# Reading a nanobody's grip on a small acidic domain

The target is a DUF2158 domain-containing protein from Beijerinckiaceae, a small protein whose strands carry greasy residues and whose later stretch is crowded with aspartate and glutamate. The binder is a nanobody, a single antibody domain that reaches its target mainly through three loops, CDR1 to CDR3.

Target sequence: MSFEAGDIVQLKSGGPAMTVSGSSAEGIHCLWFAEISGEVKSAVIPPICLELIVLDDDEDLDDEEIEDDEPLPISSGRRRRQ

Starting nanobody: QVQLQESGGGLVQPGGSLRLSCAASGRSISGWEVSWFRQAPGKEREFVAVATLSYGVTFYADSVQGRFTVSRDDAKNTVYLQMNSLKPEDTAVYYCAILRRRGPGRYSRYWGQGTQVTVSS

Folding the sequences together gives this model.
């Protein structure tokens, strides 16, 4: 199973959506926004534990978005530090 | 449909600075997550920086922490990467990318075409 930087993934066991930042011999490097702490967190995760979140293909569809949808889990925490 | 156009790349000496721009068109990117990635010849693409949906929350790869700053100007629908203290190892094509949440569990990602940064010693 192959992942590259920019992919959106999640643990097969469940959890927040994460962004792949890169890879190393230790595993896949992942980032996510932890709303409780208000911080971007990172972890190195074995590839076997991850699955891709399938991205919508917006380029080939006659689909218009006039306003933003609900914020994303990895960056949806607004003013959480307040 | 969103289109991204990077600019500001070029040739610079070690220790120099560049400011990359990523202009979005088609619709406002206010409230969307914006990231920078880079890819050197013969290497895999790697993460550089992210400005999360929560303005004021940014995160950087260890290799650029303290040298690069990501920012955004929503009035111009543009994202920036200020790169200071540049090193030869920063030589790469830099890509702007945005992440749009279309609904629960539904995401779209848009990529720019890239801009070349060359730091020559």
């Amino acid at each position: 199973m192959s992942f590259e930087a920019g992919d959106i993934v999640q643990l097969k066991s469940g959890g927040p959506a994460m962004t792949v930042s890169g890879s190393s011999a230790e595993g896949i490097h992942c980032l996510w926004f932890a709303e409780i702490s208000g911080e971007v967190k990172s972890a190195v995760i074995p590839p076997i534990c991850l699955e891709l979140i399938v991205l919508d293909d917006d380029e080939d569809l006659d689909d218009e978005e006039i306003e933003d949808d609900e914020p994303l889990p990895i960056s949806s925490g607004r003013r959480r530090r307040q | 449909q969103v289109q991204l156009q990077e600019s500001g790349g070029g040739l610079v000496q070690p220790g120099g600075s560049l400011r990359l721009s990523c202009a979005a068109s088609g619709r406002s990117i206010s409230g969307w997550e914006v990231s920078w990635f880079r890819q050197a010849p013969g290497k895999e693409r790697e993460f550089v920086a992210v400005a999360t949906l929560s303005y004021g929350v940014t995160f950087y790869a260890d290799s650029v922490q303290g040298r690069f700053t990501v920012s955004r100007d929503d009035a111009k629908n543009t994202v920036y990467l200020q790169m200071n203290s540049l090193k030869p190892e920063d030589t790469a094509v830099y890509y702007c990318a945005i992440l749009r949440r279309r609904g629960p569990g539904r995401y779209s990602r848009y990529w720019g075409q890239g801009t070349q940064v060359t730091v020559s010693s």

Residues are numbered sequentially along each chain as shown. Every structure and every effect described here is computed, by comparing how a structure prediction model rates the interfaces, and none has been measured in a laboratory.

In the starting pose, the nanobody uses its framework as well as its loops. Framework Phe37 and Trp111 rest on the target's Gly6, while Arg45 forms a salt bridge with the target's Glu4. Phe47, also framework, sits against Ser21 and Leu31. In CDR2, Val57 meets the target's Phe33, and Phe59 covers Leu31 and Val40. CDR3 brings Leu99 to Ile8, Tyr107 to Ala17 and Ile53, and a set of arginines to the target's acids. Each mutant below is compared with the reference, the best design up to that point.

## 1. CDR1, CDR2 and CDR3 together

What happens if all three loops change at once, with Glu33→Asp + Val57→Ala + Arg101→Glu? In the reference, Glu33 lies against the target's Ile74 and Val57 against Phe33. Arg101 pairs with the acid Glu70 and also touches Leu72.

The mutant is predicted to destabilize the complex severely, and the reference stays. The model no longer settles on a credible pose, so there are no new contacts to read. One likely contributor is the reversed charge at 101, which would set acid against acid, but the three substitutions can't be separated.

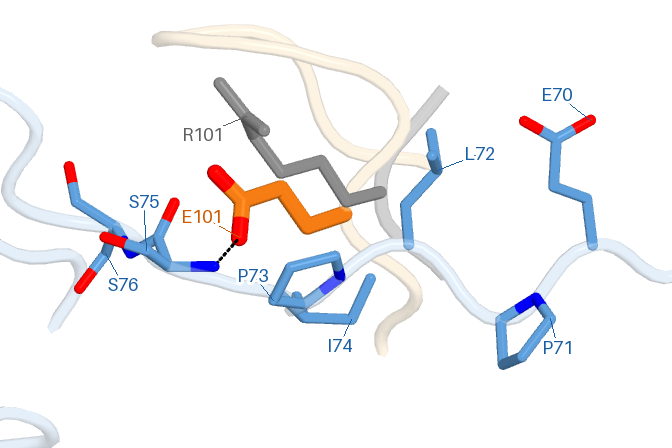
Close-up of Arg101→Glu, with the old side chain in gray, the new one in orange and the target's residues, including Glu70 and Leu72, in blue. Each close-up shows one of several predicted models, with close polar atoms joined by dashes; the text counts only contacts that most of the models share.

## 2. A charge in CDR2, a ring in CDR3

Can Tyr55→Arg + Leu99→Phe improve the fit? Tyr55, in CDR2, has no steady contact with the target. Leu99, in CDR3, rests on the target's Ile8.

The predicted effect is positive, and this mutant becomes the reference. Phe99 still covers Ile8, while Arg55 finds no lasting partner yet. The whole pose shifts, and Arg102 leaves the target's Asp56. Phenylalanine offers a larger greasy surface to Ile8, which may help, though the pair was tested only together.

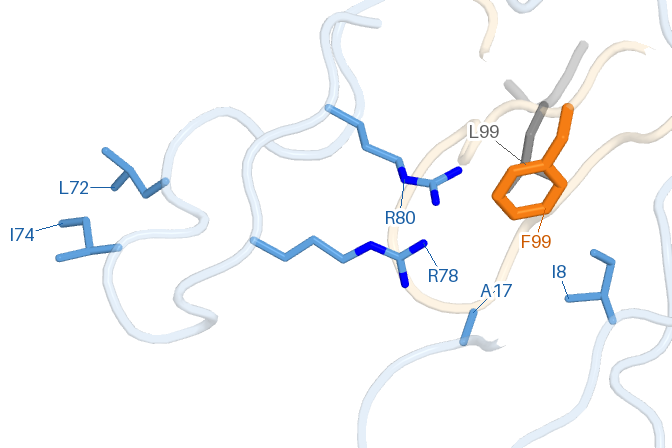
Close-up of Leu99→Phe near the target's Ile8, Ala17 and Ile74.

## 3. Two arginines in CDR3

Does CDR3 need its positive charges? Arg100→Glu + Arg102→His tests two of them. In the shifted pose, Arg100 has no steady contact, and Arg102 lies along the target's Glu64.

This mutant is predicted to diminish binding, so the reference is kept. Neither Glu100 nor His102 holds a steady contact. The pose moves again, and Arg109 now reaches Ile8. Both substitutions remove positive charge near a strongly acidic part of the target, a plausible reason for the loss.

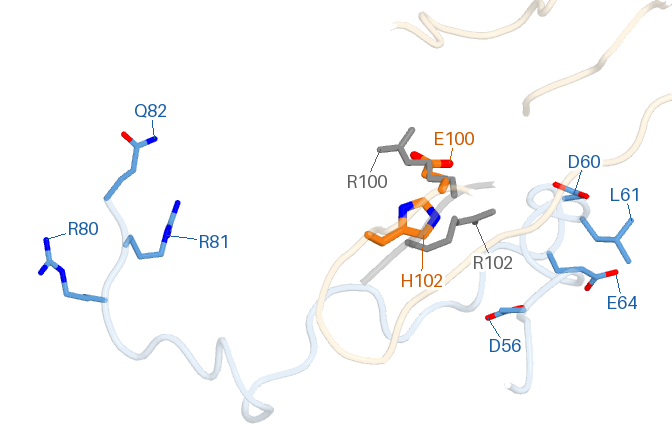
Close-up of Arg100→Glu and Arg102→His near the target's Asp56, Asp60 and Glu64.

## 4. A large ring in CDR2, a charge kept in CDR3

What if the charge at 100 is kept and CDR2 gains bulk? The mutant carries Ser54→Trp + Arg100→Lys. Ser54 touches the target's Phe33, while Arg100 still lacks a steady partner.

The result is a predicted loss, and the reference doesn't change. Yet Trp54 touches both Phe33 and Pro73, and after a shift in pose Arg106 regains the target's Asp56. Lys100 remains without a steady contact. The visible contacts don't explain the drop; they show only that a longer contact list need not mean a better prediction.

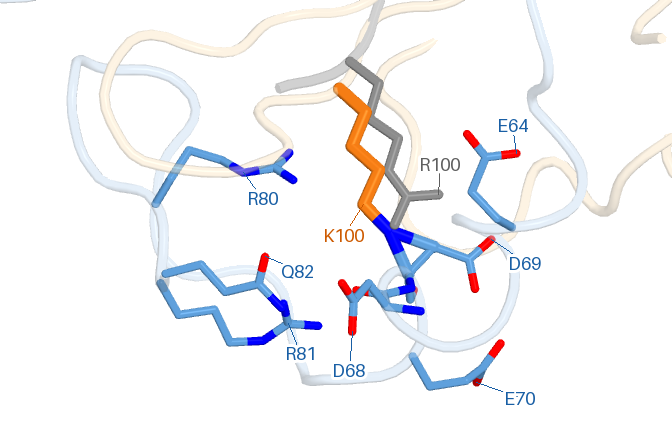
Close-up of Arg100→Lys near the target's Glu64, Asp68, Asp69 and Glu70.

## 5. Position 109 meets an aromatic ring

Would a ring serve at position 109? Ser54→Val + Arg109→Tyr pairs that question with a small greasy residue in CDR2. Ser54 touches the target's Phe33. Arg109, near the end of CDR3, hydrogen-bonds through its side chain to the backbone of Gly6 and lies against Leu55.

The complex is predicted to be strongly destabilized, and the reference stands. No dependable pose remains to inspect. A rigid ring may be a poor stand-in for arginine's long, flexible polar chain, although Ser54→Val could share the blame.

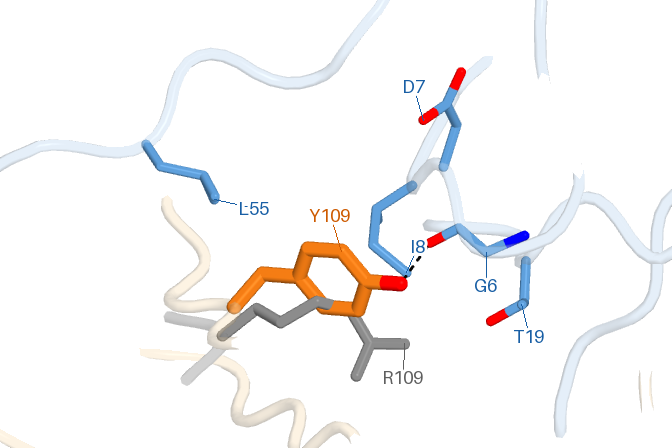
Close-up of Arg109→Tyr near the target's Gly6, Ile8 and Leu55.

## 6. Position 109 without a side chain

How much depends on having any side chain at 109? Ser108→His + Arg109→Gly removes it and enlarges its neighbor. Ser108 only grazes the target's Leu55 and Asp56, while Arg109 holds the Gly6 backbone and touches Leu55.

Here the predicted loss is large, and the reference remains in place. Again the model offers no pose it can stand behind. Glycine has no side chain with which to reach Gly6 or cover Leu55, which fits the result, but histidine at 108 can't be ruled out as a cause.

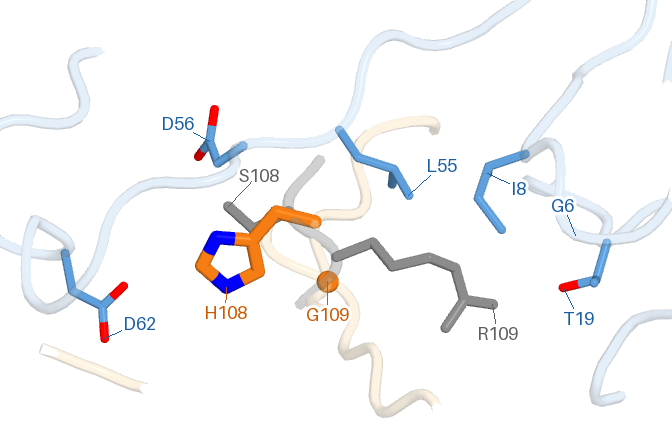
Close-up of Ser108→His and Arg109→Gly near the target's Gly6, Leu55 and Asp56.

## 7. Position 109 turns greasy

Could a purely greasy residue do the job at 109? Tyr107→Phe + Arg109→Leu also strips the hydroxyl from a neighboring tyrosine. Tyr107 rests on the target's Ala17 and Ile53, and its backbone pairs with that of Asp56. Arg109 keeps its bond to the Gly6 backbone and its contact with Leu55.

Binding is predicted to diminish sharply, leaving the reference as it was. The pose is lost here too. Leucine can't form a hydrogen bond through its side chain, so the link to Gly6 would go, but the share owed to Tyr107→Phe is unknown.

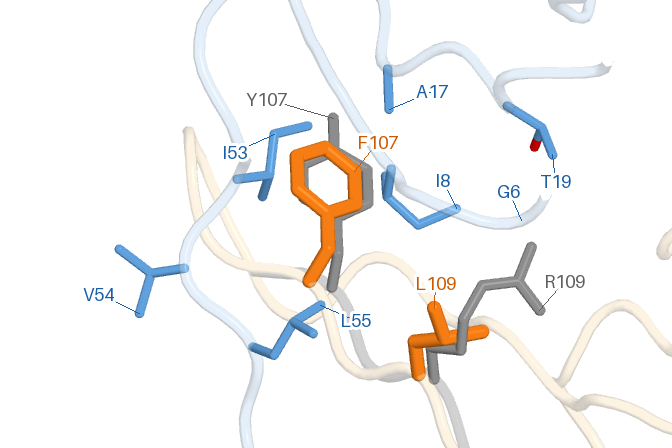
Close-up of Tyr107→Phe and Arg109→Leu near the target's Gly6, Ala17, Ile53 and Leu55.

## 8. Position 109 loses its charge, not its polarity

Is it charge that matters at 109, or the ability to hydrogen-bond? Thr52→Val + Arg109→Gln puts a neutral polar chain there and a greasier residue in CDR2. Thr52 sits against the target's Phe33, and Arg109 has the same Gly6 and Leu55 contacts as before.

This mutant is predicted to boost binding and becomes the new reference. Gln109 keeps the bond to the Gly6 backbone, stays on Leu55 and adds Ile8. Val52 still meets Phe33, and Arg55 now forms a salt bridge with the target's Glu35. Glutamine's neutral but polar chain seems to suit a spot that mixes backbone and greasy surface, though Val52 may contribute.

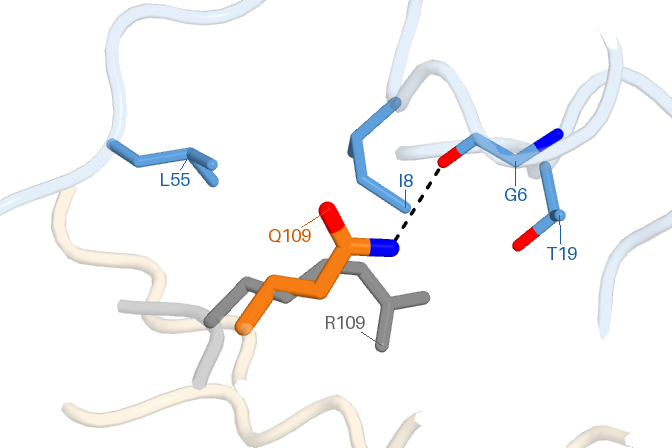
Close-up of Arg109→Gln near the target's Gly6, Ile8 and Leu55.

## 9. A wider ring in CDR2

What does a bigger aromatic do over the target's strands? The mutant combines Arg27→Gly + Phe59→Trp + Gly105→Ala. In CDR1, Arg27 forms a salt bridge with the target's Asp62. Phe59 covers Leu31 and Val40, and Gly105 has no steady contact.

The predicted effect is positive, and all three substitutions pass into the reference. Trp59 keeps Leu31 and Val40 and extends to Ser42. Gly27 gives up the salt bridge, and Ala105 gains no contact. The larger aromatic surface at 59 is the likeliest help visible, but no mutant isolates it.

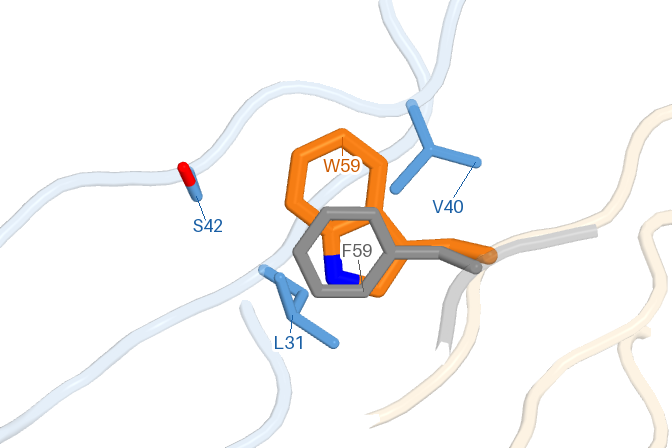
Close-up of Phe59→Trp near the target's Leu31, Val40 and Ser42.

## 10. Arginine 55 and tyrosine 107

Can position 55 go back to tyrosine while 107 becomes leucine? That is Arg55→Tyr + Tyr107→Leu. Arg55 lies on the target's Phe33 and pairs with Glu35. Tyr107 covers Ala17 and Ile53, with its backbone paired to Asp56.

A loss is predicted, and the reference holds. Tyr55 still touches Phe33 and Glu35 but can't form the salt bridge. Leu107 keeps both greasy contacts and the backbone pairing, even adding a backbone hydrogen bond to Asp56. The missing charge pair at 55 is the clearest deficit, though losing the ring at 107 may matter too.

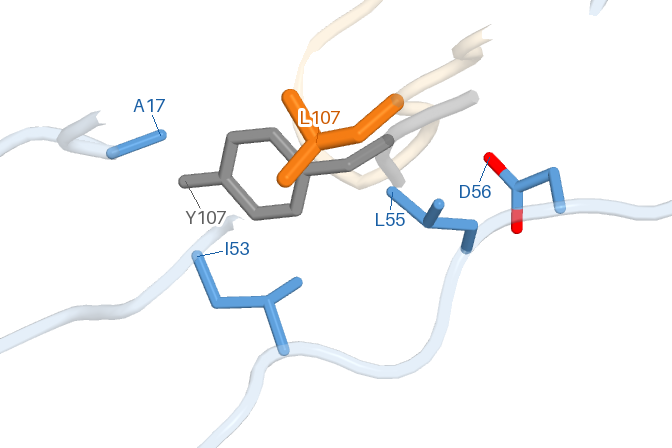
Close-up of Tyr107→Leu near the target's Ala17, Ile53 and Asp56.

## 11. Filling an empty position

Does a new ring in CDR2 add anything? Val50→Phe + Phe99→Leu + Pro104→Arg tries one. Neither Val50 nor Pro104 has a steady contact, while Phe99 covers the target's Ile8.

The prediction is practically unchanged, so the reference stays. Phe50 touches the target's Thr19, Leu31, Trp32 and Val40. Leu99 still rests on Ile8, and Arg104 finds nothing steady. Elsewhere, Val57 reaches Val40, and the side chain of Ser108 bonds to the backbone of Asp56. Why these additions bring no gain isn't clear; a benefit from one substitution may be hiding a cost from another.

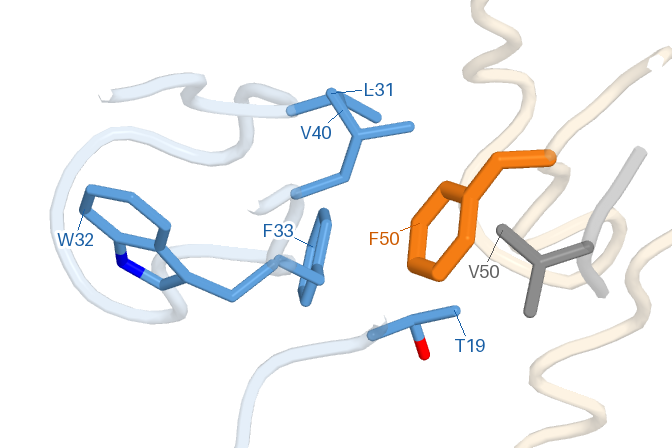
Close-up of Val50→Phe near the target's Thr19, Leu31, Trp32 and Val40.

## 12. Reversing the charge at 55

What if position 55 becomes acidic? The mutant has Arg55→Asp + Ser108→Gly. Arg55 touches the target's Phe33 and pairs with Glu35, and Ser108 has only a marginal contact with Asp56.

The mutant is predicted to destabilize the complex, and the reference is retained. Asp55 and Gly108 have no steady contacts. The pose shifts, bringing Glu33 to the target's Ile74 and restoring Phe47's backbone pairing with Ser21. An acid at 55 would repel Glu35 rather than attract it, which probably contributes.

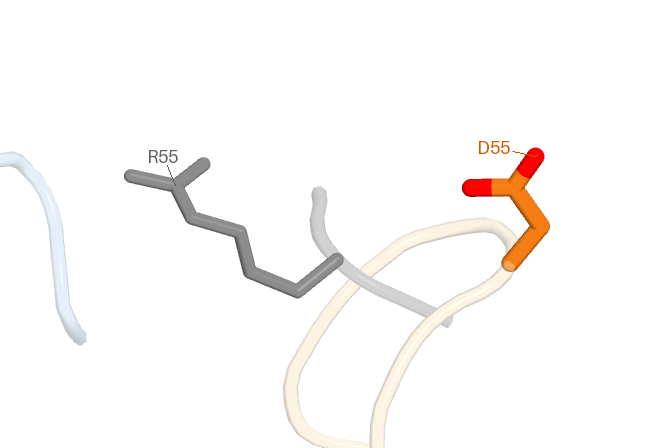
Close-up of Arg55→Asp, with the old binder laid onto the new pose and no target residue close enough to be drawn.

## 13. Two CDR3 rings replaced

How replaceable are the aromatics at 99 and 107? Phe99→Met + Tyr107→His changes both. Phe99 rests on the target's Ile8; Tyr107 covers Ala17 and Ile53 and pairs through its backbone with Asp56.

The predicted loss is large, and the reference survives. Met99 still covers Ile8. His107 keeps Ile53 and the backbone pairing but loses Ala17. Histidine is smaller and more polar than tyrosine, so it may suit this greasy patch less well, though methionine's part remains open.

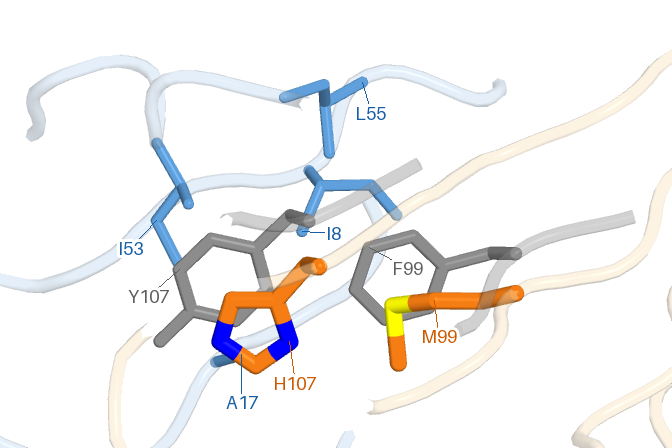
Close-up of Phe99→Met and Tyr107→His near the target's Ile8, Ala17 and Ile53.

## 14. Two leucines

Can leucine replace both the tryptophan at 59 and the glutamine at 109? Trp59→Leu + Gln109→Leu asks just that. Trp59 covers the target's Leu31, Val40 and Ser42. Gln109 bonds to the Gly6 backbone and touches Ile8 and Leu55.

Binding is predicted to fall steeply, and the reference is unchanged. Leu59 loses Ser42, while Leu109 keeps its greasy contacts but not the bond to Gly6. Less aromatic surface and a missing hydrogen bond both fit the loss, and their shares can't be divided.

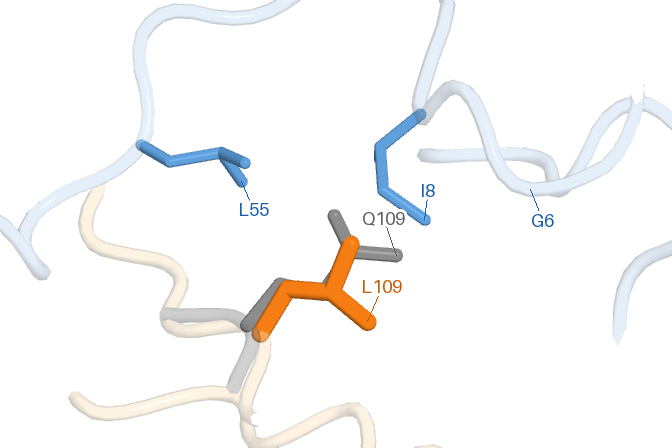
Close-up of Gln109→Leu near the target's Gly6, Ile8 and Leu55.

## 15. A shorter amide

If polarity matters at 109, does length matter too? Gly103→His + Gln109→Asn shortens the side chain while keeping its amide. Gly103 has only a slight contact with the target's Ile66, and Gln109 serves Gly6, Ile8 and Leu55.

The predicted effect is negative, so the reference carries on. Asn109 keeps Leu55 but loses both Ile8 and the Gly6 bond, and His103 has no steady contact. Asparagine's shorter reach is a reasonable explanation, with the change at 103 a possible partner.

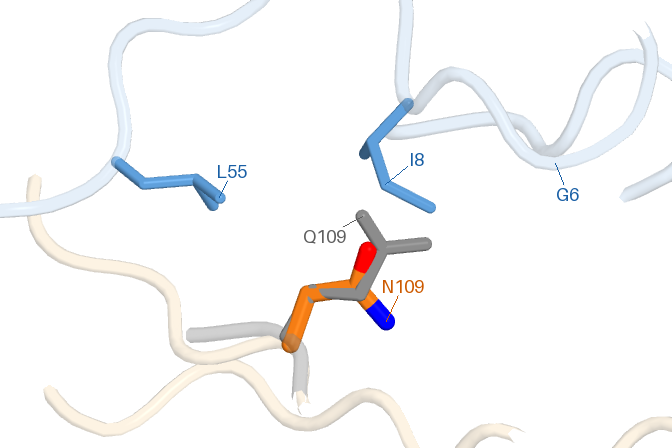
Close-up of Gln109→Asn near the target's Gly6, Ile8 and Leu55.

## 16. A new salt bridge

Does another positive charge help against so acidic a target? Pro104→Val + Tyr110→Lys supplies one. Pro104 has no steady contact, and Tyr110 meets the target's Asp58 only weakly.

The outcome is predicted to be about even, and the reference is not replaced. Lys110 does form a salt bridge with Asp58 and touches Leu61, while Val104 reaches Asp68. The contacts alone don't say why these additions bring no advantage.

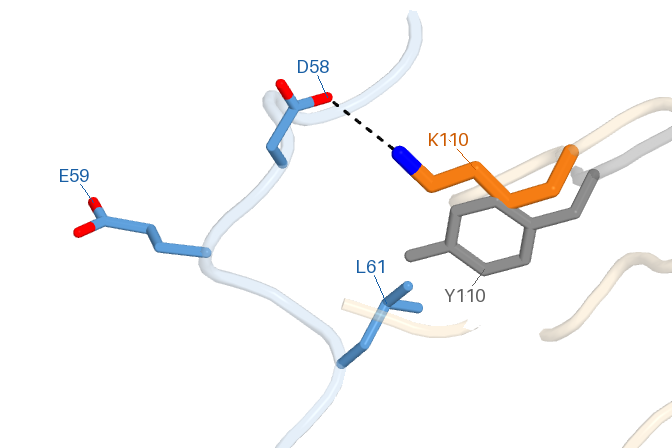
Close-up of Tyr110→Lys near the target's Asp58, Glu59 and Leu61.

## 17. Proline in CDR2

Can proline stand in at 57? The mutant combines Val57→Pro + Phe99→Leu. Val57 lies against the target's Phe33, and Phe99 against Ile8.

A large loss is predicted, and the reference stays. Pro57 touches Phe33, Glu39 and Val40, and Leu99 keeps Ile8. As the pose shifts, Glu33 hydrogen-bonds to Thr19, Arg101 pairs with Glu35 and Arg102 returns to Asp56. Arg55, however, loses both Phe33 and Glu35. That loss may outweigh the gains, but neither substitution can be singled out.

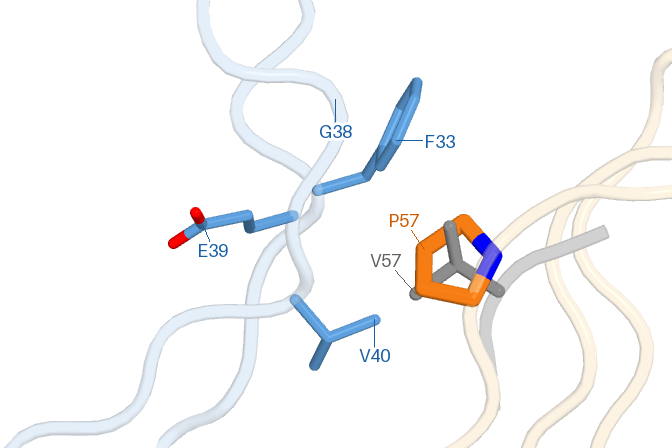
Close-up of Val57→Pro, with the old binder laid onto the new pose, near the target's Phe33, Glu39 and Val40.

## The design that remains

The best design overall is the reference set in the ninth trial. It carries Arg27→Gly, Thr52→Val, Tyr55→Arg, Phe59→Trp, Leu99→Phe, Gly105→Ala and Arg109→Gln, and its predicted improvement over the start is large.

Final nanobody: QVQLQESGGGLVQPGGSLRLSCAASGGSISGWEVSWFRQAPGKEREFVAVAVLSRGVTWYADSVQGRFTVSRDDAKNTVYLQMNSLKPEDTAVYYCAIFRRRGPARYSQYWGQGTQVTVSS

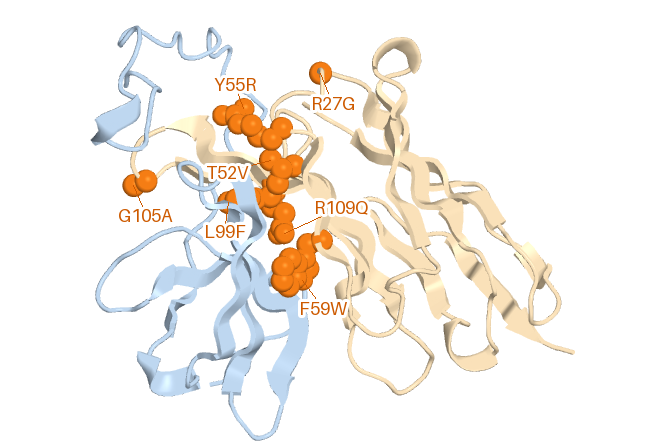
The whole final complex, with the target in pale blue, the binder in pale orange and the side chains that differ from the start as orange spheres.

## What this target wants from a binder

The predictions favor a greasy and aromatic center edged with well-placed polar and positive groups. In CDR2, Val52 and Val57 cover the target's Phe33, and Trp59 spreads over Leu31, Val40 and Ser42. Position 55 favors arginine, which can lie on Phe33 while pairing with Glu35. Both tyrosine and aspartate there come with predicted losses, though always beside another substitution.

In CDR3, position 109 gives the most consistent lesson. It wants a side chain long enough to reach the Gly6 backbone, polar enough to bond to it, and able to lie on Ile8 and Leu55. Glutamine is favored over arginine, while tyrosine, glycine, leucine and asparagine all appear in losing mutants. Tyrosine is the safest choice at 107, since phenylalanine, leucine and histidine all accompany losses. Position 99 needs a greasy residue for Ile8, but how far phenylalanine beats leucine is unsettled.

Positive charge suits the acidic surface, as with Arg45 at Glu4, Arg102 at Asp58 and Arg106 at Asp56. The predictions speak against placing acids at 55, 100 or 101, with the caution that each was tested in company. They also warn against counting contacts: a new salt bridge at 110 and a new ring at 50 bring no predicted gain. New contacts seem worth having when the established ones, especially those at Gly6, Phe33 and Glu35, stay in place.